Side-chain recognition of a barstar domain by a minibinder

The target is a barstar (barnase inhibitor) domain-containing protein from Facklamia hominis: MNYILDAVYCQDLKETYDYWIDLFDLPDYTGHNLDALWDAMTDRSYSRIEVNHARLFYEQLAERGLAFLDLLGDLDRDGYHQVIIKW

The starting binder has 92 residues: DVYERGDKIYDKLEKIAEKHDADLDANVFRDEDGDITLFRFVLKDDEDNSLKLWVVFDVTDPDDIKVEVFVRRKGAGFLDDIDLEFVIELIN

This is the structural model for those sequences.
Amino acid sequence: MNYILDAVYCQDLKETYDYWIDLFDLPDYTGHNLDALWDAMTDRSYSRIEVNHARLFYEQLAERGLAFLDLLGDLDRDGYHQVIIKW
Amino acid sequence: DVYERGDKIYDKLEKIAEKHDADLDANVFRDEDGDITLFRFVLKDDEDNSLKLWVVFDVTDPDDIKVEVFVRRKGAGFLDDIDLEFVIELIN
């Protein structure tokens, strides 16, 4: 399965979590925190995730945006998904 | 070139990892053409200290490759070896 995660839609924390939940069809009750996203993403089947405009994570969310990039990096490193990053 | 710069960065981080008895891991991220766009480096010790570096390359002008470094850090285990001078050295 191939997913496109476009950081242009990640303009604040609430919108980032709402976008992520919608993109990956996560339950509506998914917690707005990185631990909840990690649990949800590692519970899914292996997929290819293309991250577009990844720089905007930092430009729009500062240090909190780097935490989302770190989660994506950890998912790829640990073999849960393939992550492609377009800066 | 980008491969050479990544290798030099890895070598420097490997020495720091050995000094602190820490693990070093690296990820390479590519565009659709297979060209490297960034490296991600992670150092972790067994005392819950970590250092994560994202090294991003802009190769639009092959004669003027631009580099940005983003650092996330947990704990203080690597502060003596990772400072502003180290980051400036990576960029230049």

The site spans helical and strand surfaces of the target. Its helices supply the hydrophobic Y58, L66, A67 and L69, the acidic D70, D74 and D76, and the basic R55 and R77, while a strand running from V83 to K86 leads into the terminal W87. The binder faces this surface with four strands. Every structure and every effect on binding described here comes from computation, and none from experiment. Substitutions are always in the binder, and each design is compared with the parent sequence, meaning the best one up to that point.

Design 1. The substitutions are F29->N/R30->M/V42->Q. On the binder's first strand, F29 packs against target D76, V83 and I85, and R30 grazes I84 and I85; on the second, V42 only brushes target R77. Once these changes are introduced, the binder is predicted to become much weaker, and the parent sequence stays. No reliable bound structure emerges. Trading an aromatic ring for a small amide beside hydrophobic residues is a plausible cause, but the three effects cannot be separated.

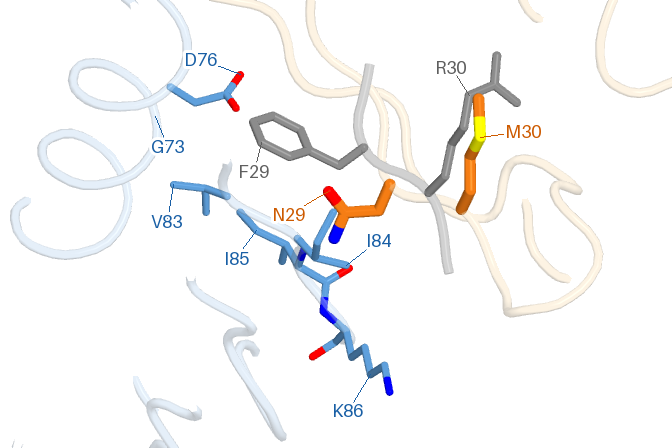
F29->N/R30->M, overlaid on the parent's pose near target V83, I84 and I85, with old side chains gray, new ones orange and target residues blue. In every panel, a dashed line is a polar contact in that particular model; the discussion ignores those that don't recur across predictions.

Design 2. W54->Y alters a third-strand residue that packs against target L69 and I85 and hydrogen-bonds to D70. Carrying tyrosine, the binder is expected to bind worse than the parent sequence, which is retained. Y54 keeps the hydrogen bond but packs on target L66 instead. Binder L38 also leaves target I85, and binder R72 loses its salt bridge to target D70. The larger indole probably spans this hydrophobic patch better than a phenol can.

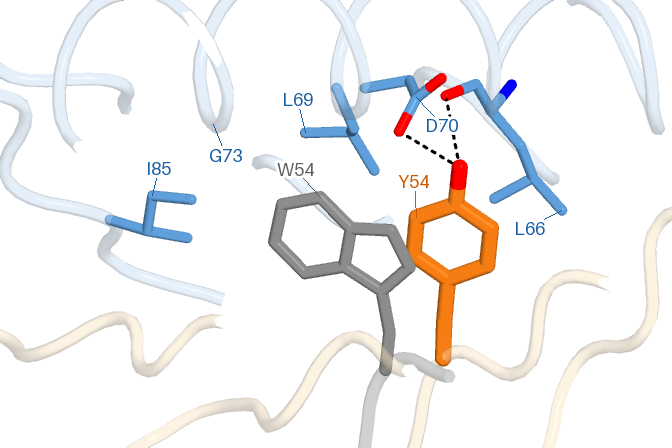
W54->Y beside target L66, L69, D70 and I85.

Design 3. K44->E reverses the charge of a second-strand residue with no persistent target contact. Following this substitution, the target is predicted to be bound about as well as before, and the change is not kept. E44 only skims target R77. Opposite charges presumably offer little when they remain too far apart to pair.

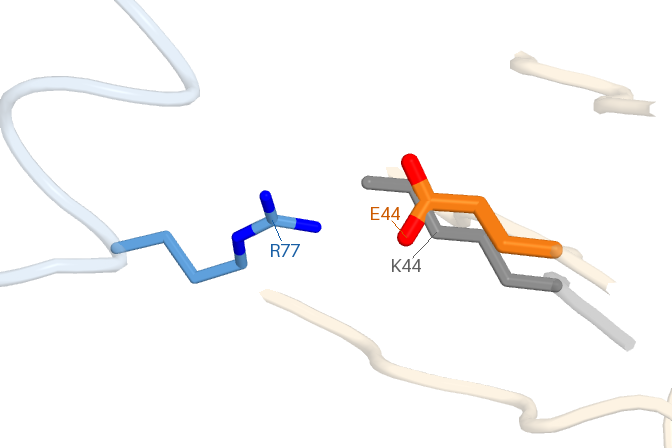
K44->E near target R77.

Design 4. F29->W enlarges the ring that rests on target D76, V83 and I85. By the calculation, this is a gain for binding, and the design becomes the parent sequence. W29 packs on target I84 and I85 and hydrogen-bonds to the backbone of V83, while binder W54 gains contact with target G73. Tryptophan probably suits the edge of a strand because it combines a broad nonpolar face with an NH that can meet an exposed carbonyl.

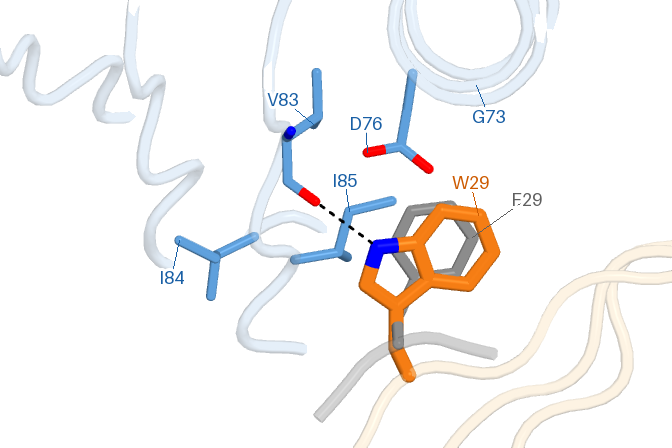
F29->W against target D76, V83, I84 and I85.

Design 5. F70->R replaces a fourth-strand phenylalanine nestled among target Y58, L66 and W87. The variant's computed affinity falls far below that of the parent sequence, and it is discarded. The binder can no longer be placed on the target with confidence. The likely difficulty is the cost of stripping water from a charged group to seat it among aromatic and aliphatic side chains.

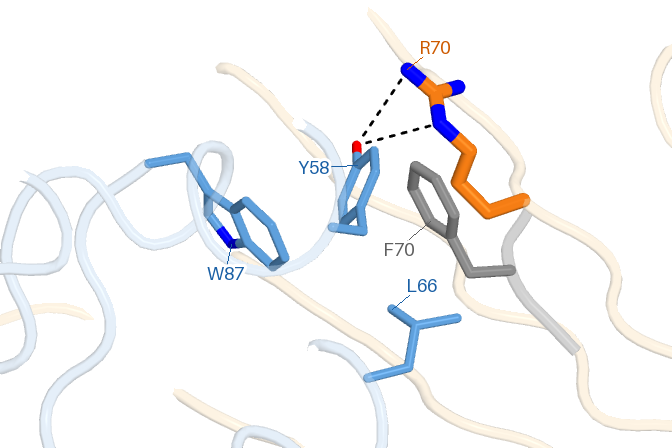
F70->R with target Y58, L66 and W87.

Design 6. The substitutions are N27->H/W29->M/R40->H. Binder N27 hydrogen-bonds to target D76, and W29 lies along target V83 to I85. R40, on the second strand, forms salt bridges with target D70 and D74, hydrogen-bonds to the D70 backbone and packs on G73. Once all three are replaced, the binder is predicted to become weaker, so the parent sequence stands. H27 keeps the bond to target D76 and adds packing on R77. M29 packs broadly but lacks the backbone hydrogen bond, and H40 scarcely reaches the aspartates. Either loss could account for the result.

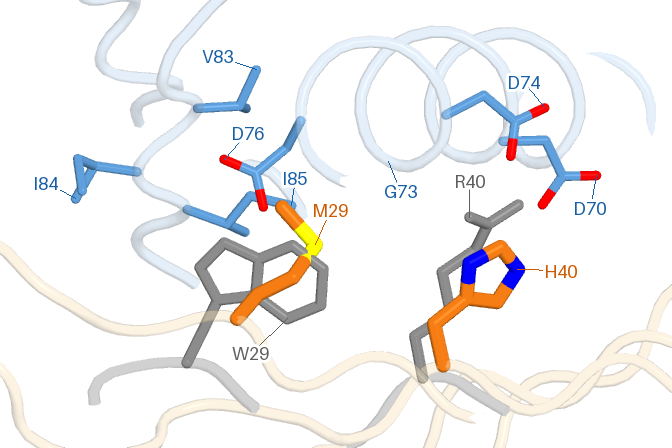
W29->M/R40->H near target D70, D74, V83 and I85.

Design 7. E68->F replaces a fourth-strand glutamate that forms a salt bridge with target R55. Carrying this substitution, the binder is modelled as binding worse than the parent sequence, and E68 stays. F68 finds no lasting partner on the target. An ion pair appears to have been given up with no packing in return.

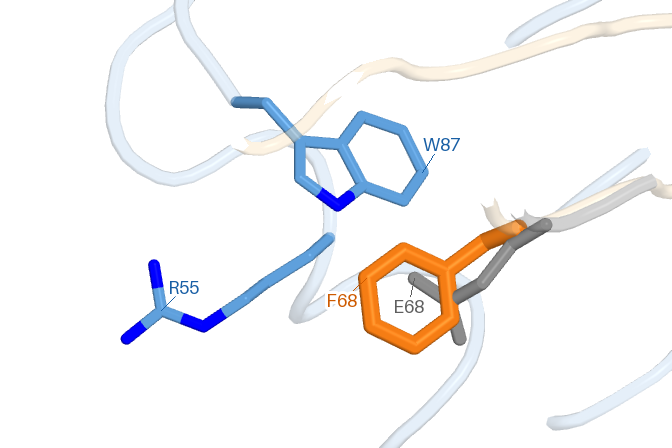
E68->F near target R55 and W87.

Design 8. N27->Q adds a methylene to the first-strand amide that hydrogen-bonds to target D76. Following this change, the target is predicted to be bound far better, and the design takes over as the parent sequence. Q27 retains the D76 bond, adds another to the backbone of target G73 and packs on R77. Binder L38 also gains contact with target W87. The extra reach probably lets the same functional group bridge neighboring turns of the target helix.

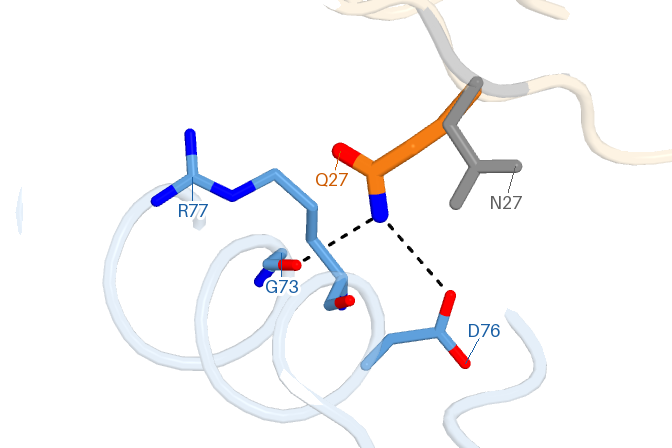
N27->Q beside target G73, D76 and R77.

Design 9. R72->M removes the charge from a fourth-strand residue that packs on target L66 and A67 and forms a salt bridge with D70. In the model this is a loss for binding, and it is not adopted. M72 packs on the same target residues but makes no polar bond to D70. Binder W54 loses its hydrogen bond to that aspartate too, although binder K52 now pairs with it. Packing alone seems insufficient at position 72.

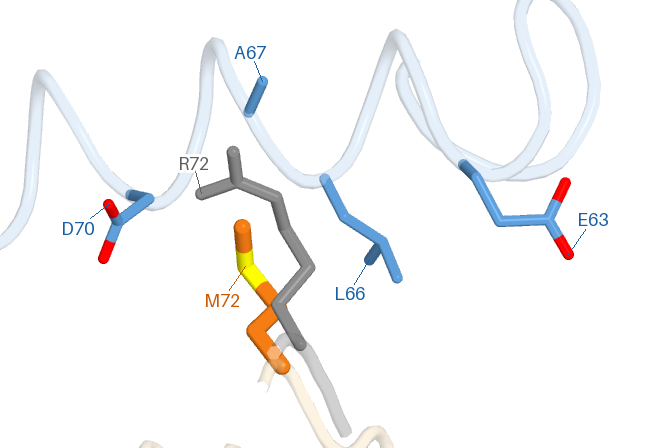
R72->M beside target L66, A67 and D70.

Design 10. F70->V puts a short, branched side chain in place of the ring contacting target Y58, L66 and W87. Predicted affinity declines relative to the parent sequence, which remains in place. V70 touches only target L66, and binder L38 loses target W87. New salt bridges elsewhere, including one from binder R72 to target E63, evidently do not compensate. Valine is probably too short to cover this hydrophobic cluster.

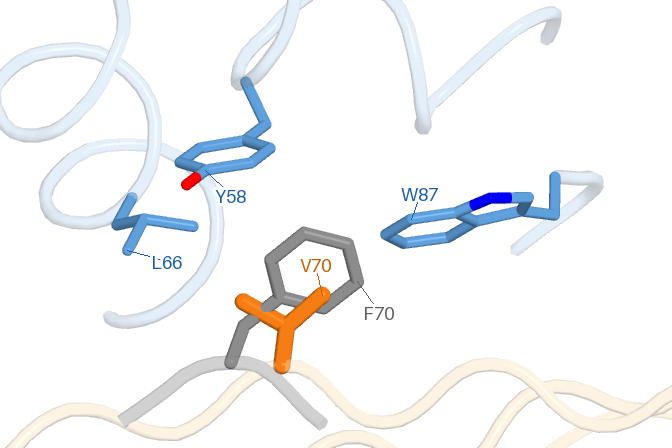
F70->V with target Y58, L66 and W87.

Design 11. R72->Q exchanges the arginine that contacts target L66, A67 and D70 for a neutral amide. Once it is introduced, the binder is expected to become much weaker, and the design is set aside. Q72 holds only target L66, and binder W54 loses its hydrogen bond to target D70 and its packing on G73. As with methionine, position 72 makes no polar bond to D70; the additional loss of packing may explain the steeper decline.

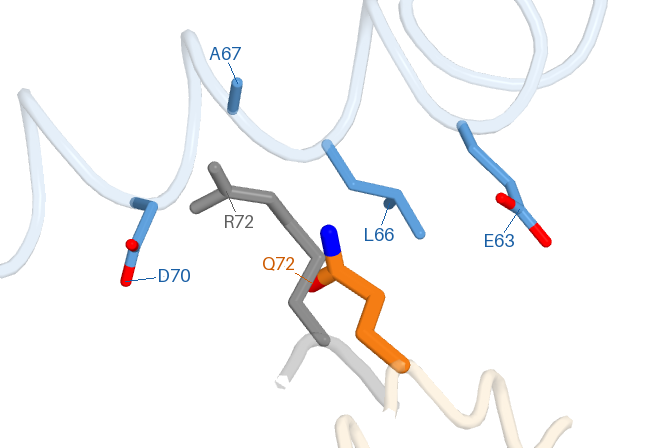
R72->Q beside target L66, A67 and D70.

Design 12. The substitutions are D25->T/G34->L/A76->E. Binder D25, on the first strand, packs against target R77 and forms a salt bridge with it, whereas G34 and A76 lie in loops with no steady target contact. Carrying all three changes, the binder is predicted to bind better, and it becomes the parent sequence. T25 keeps the packing without the salt bridge, and the new loop residues remain clear of the target. Binder D31 now packs on target K86 and hydrogen-bonds to the W87 backbone, and binder D33 pairs with target K86. An adjustment of the loop around binder position 34 could be responsible, but no single substitution can be credited.

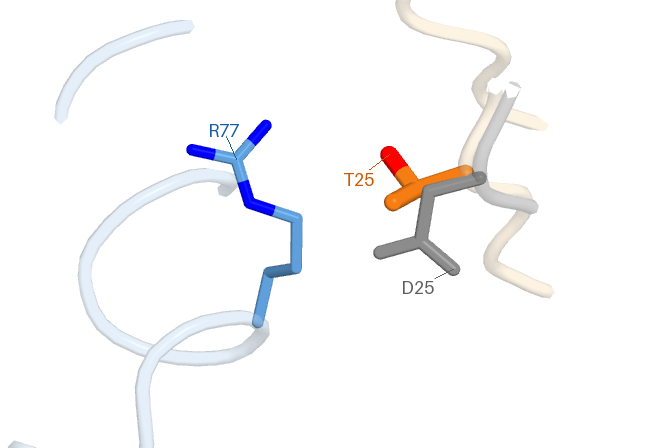
D25->T next to target R77.

Design 13. K52->S shortens a third-strand residue that packs on target D70 and forms a salt bridge with D74. Following this substitution, the target is expected to be bound better, and the design is the new parent sequence. S52 gives up the salt bridge and hydrogen-bonds to target D70. Binder R40 already pairs with these aspartates, so a compact hydroxyl may fit beside it more easily than another long cation, although the contacts alone do not establish this.

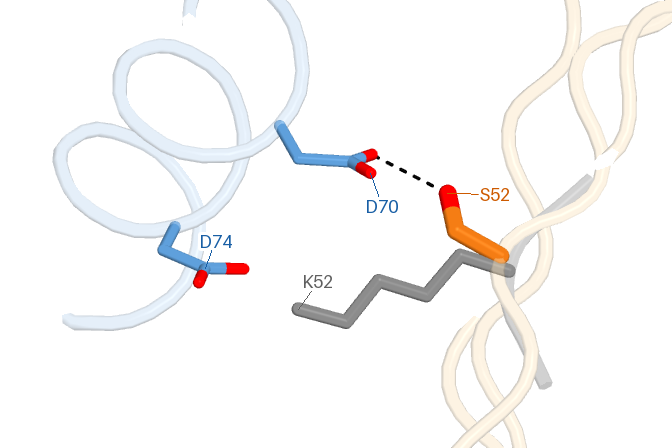
K52->S beside target D70 and D74.

Design 14. E32->P changes a loop residue that has no regular target contact in the parent sequence. The computed effect on binding is negligible, and E32 is retained. P32 packs on target K86, while binder W29 loses contact with target I84. These small changes may simply offset each other.

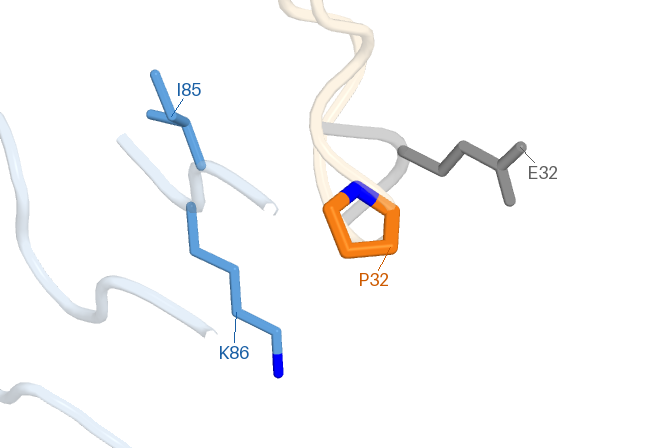
E32->P near target I85 and K86.

Design 15. F70->L substitutes an aliphatic side chain for the ring among target Y58, L66 and W87. The variant's predicted affinity is on par with that of the parent sequence, which is kept. L70 reaches the same target residues as phenylalanine. Taken with valine and arginine, this suggests that the position needs hydrophobic bulk of sufficient length and does not require aromaticity.

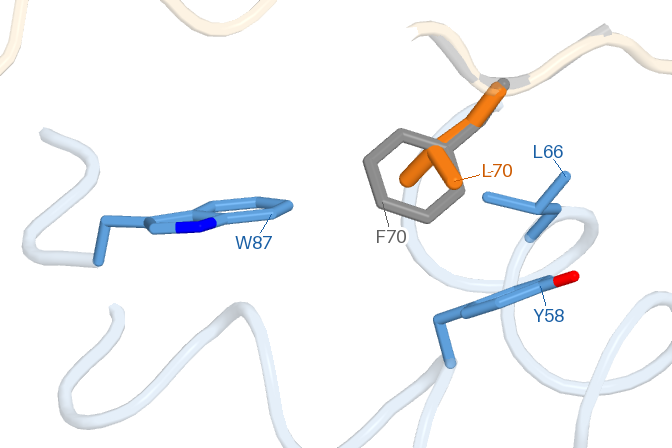
F70->L with target Y58, L66 and W87.

Design 16. D31->E lengthens a first-strand acid that packs on target K86 and hydrogen-bonds to the backbone of W87. Once it is introduced, the binder is predicted to be neither tighter nor weaker, and the parent sequence is unchanged. E31 preserves these contacts, although binder D33 loses its salt bridge to target K86. The end of the target chain appears to accommodate either length, and that ion pair seems dispensable.

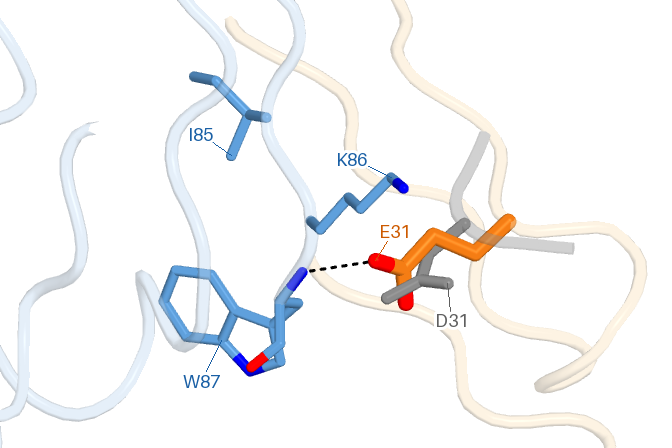
D31->E beside target K86 and W87.

Design 17. The substitutions are W29->V/R40->Y/R72->G. Binder W29 contacts target D76 and V83 to I85, R40 pairs with target D70 and D74, and R72 contacts target L66, A67 and D70. Carrying this set, the binder is expected to bind far worse than the parent sequence, and the design is dropped. V29 retains only target I85, and G72 hardly meets target L66. Y40 still packs on the helix and hydrogen-bonds to target D74 and the D70 backbone, but forms no salt bridges. The decline probably reflects some combination of lost packing and lost charge pairing.

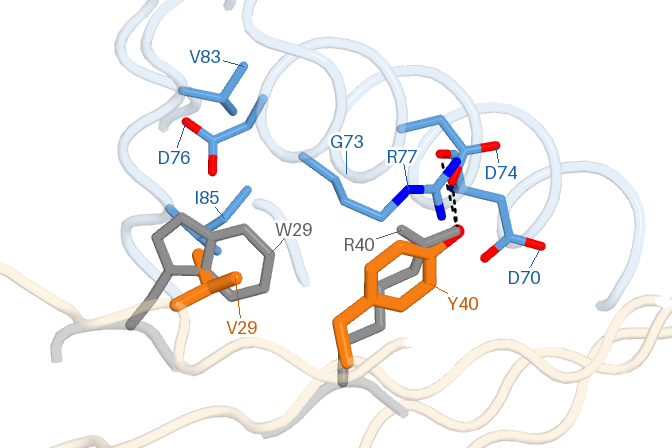
W29->V/R40->Y near target D70, D74, V83 and I85.

Design 18. R72->N places a short amide where arginine packs on target L66 and A67 and pairs with D70. Following this substitution, the target is predicted to be bound about as well as by the parent sequence, so R72 stays. N72 packs on target L66 and hydrogen-bonds to D70, a bond that neither methionine nor glutamine forms. A well-placed polar contact with D70 therefore seems to matter more here than positive charge.

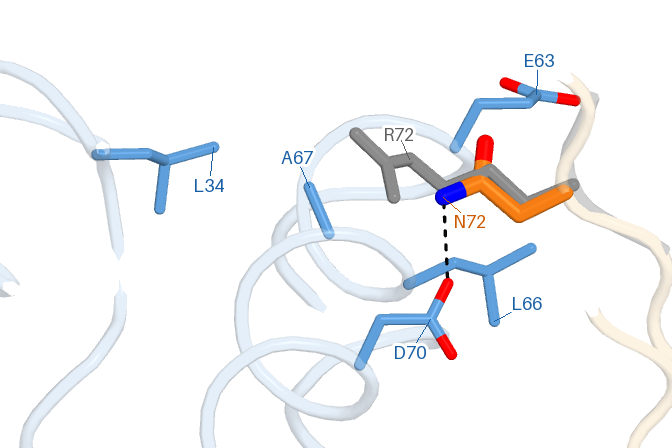
R72->N beside target L66, A67 and D70.

Design 19. The substitutions are T25->S/R40->A/F70->R. Binder T25 packs on target R77, R40 engages target D70, G73 and D74, and F70 sits among target Y58, L66 and W87. By prediction, the combination is a large loss for binding, and it is not carried forward. No dependable model of the complex results. F70->R has a similar effect alone in design 5 and may be sufficient, so little can be inferred about the other two.

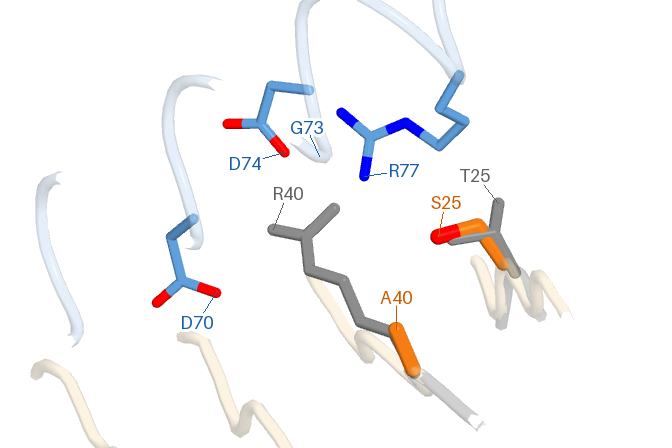
T25->S/R40->A, overlaid on the parent's pose near target D70, G73, D74 and R77.

The best sequence overall is design 13, which differs from the start by D25->T/N27->Q/F29->W/G34->L/K52->S/A76->E. It is predicted to bind far better than the starting binder, and its interface is modelled with confidence.

Its sequence is: DVYERGDKIYDKLEKIAEKHDADLTAQVWRDEDLDITLFRFVLKDDEDNSLSLWVVFDVTDPDDIKVEVFVRRKGEGFLDDIDLEFVIELIN

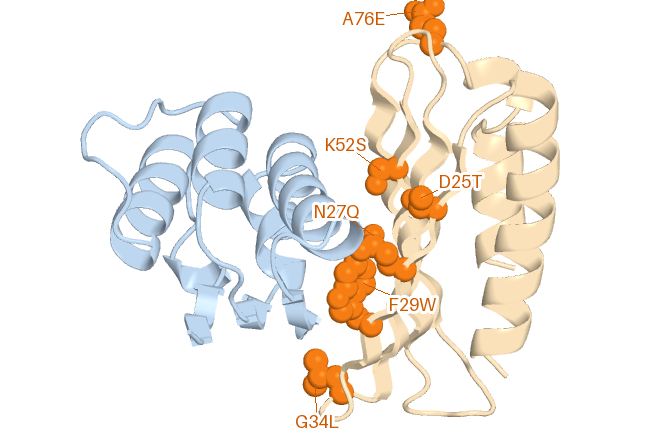
The whole final complex, with the target pale blue, the binder pale orange and side chains that differ from the start as orange spheres.

The predictions favor a binder that covers the target's hydrophobic surface and places polar groups precisely along its helix. Binder position 70 needs a sizeable nonpolar side chain, phenylalanine or leucine, against target Y58, L66 and W87, with binder L38 and V56 also resting on W87. Tryptophan is preferred at 54, between target L69 and I85, and at 29, where it packs along the target strand and bonds to the V83 backbone.

Among the polar positions, the models favor glutamine at 27 for target G73, D76 and R77, and glutamate at 68 for target R55. Target D70 is best served by serine at 52 and arginine or asparagine at 72. Arginine at 40 pairs with target D70 and D74 and is prudent to keep, although it is only ever replaced alongside other residues. Binder positions 31, 32 and 44 tolerate the changes tried. The things to avoid are arginine or a short side chain at 70, a smaller ring at 54, loss of the acid at 68, and a residue at 72 that makes no polar bond to target D70.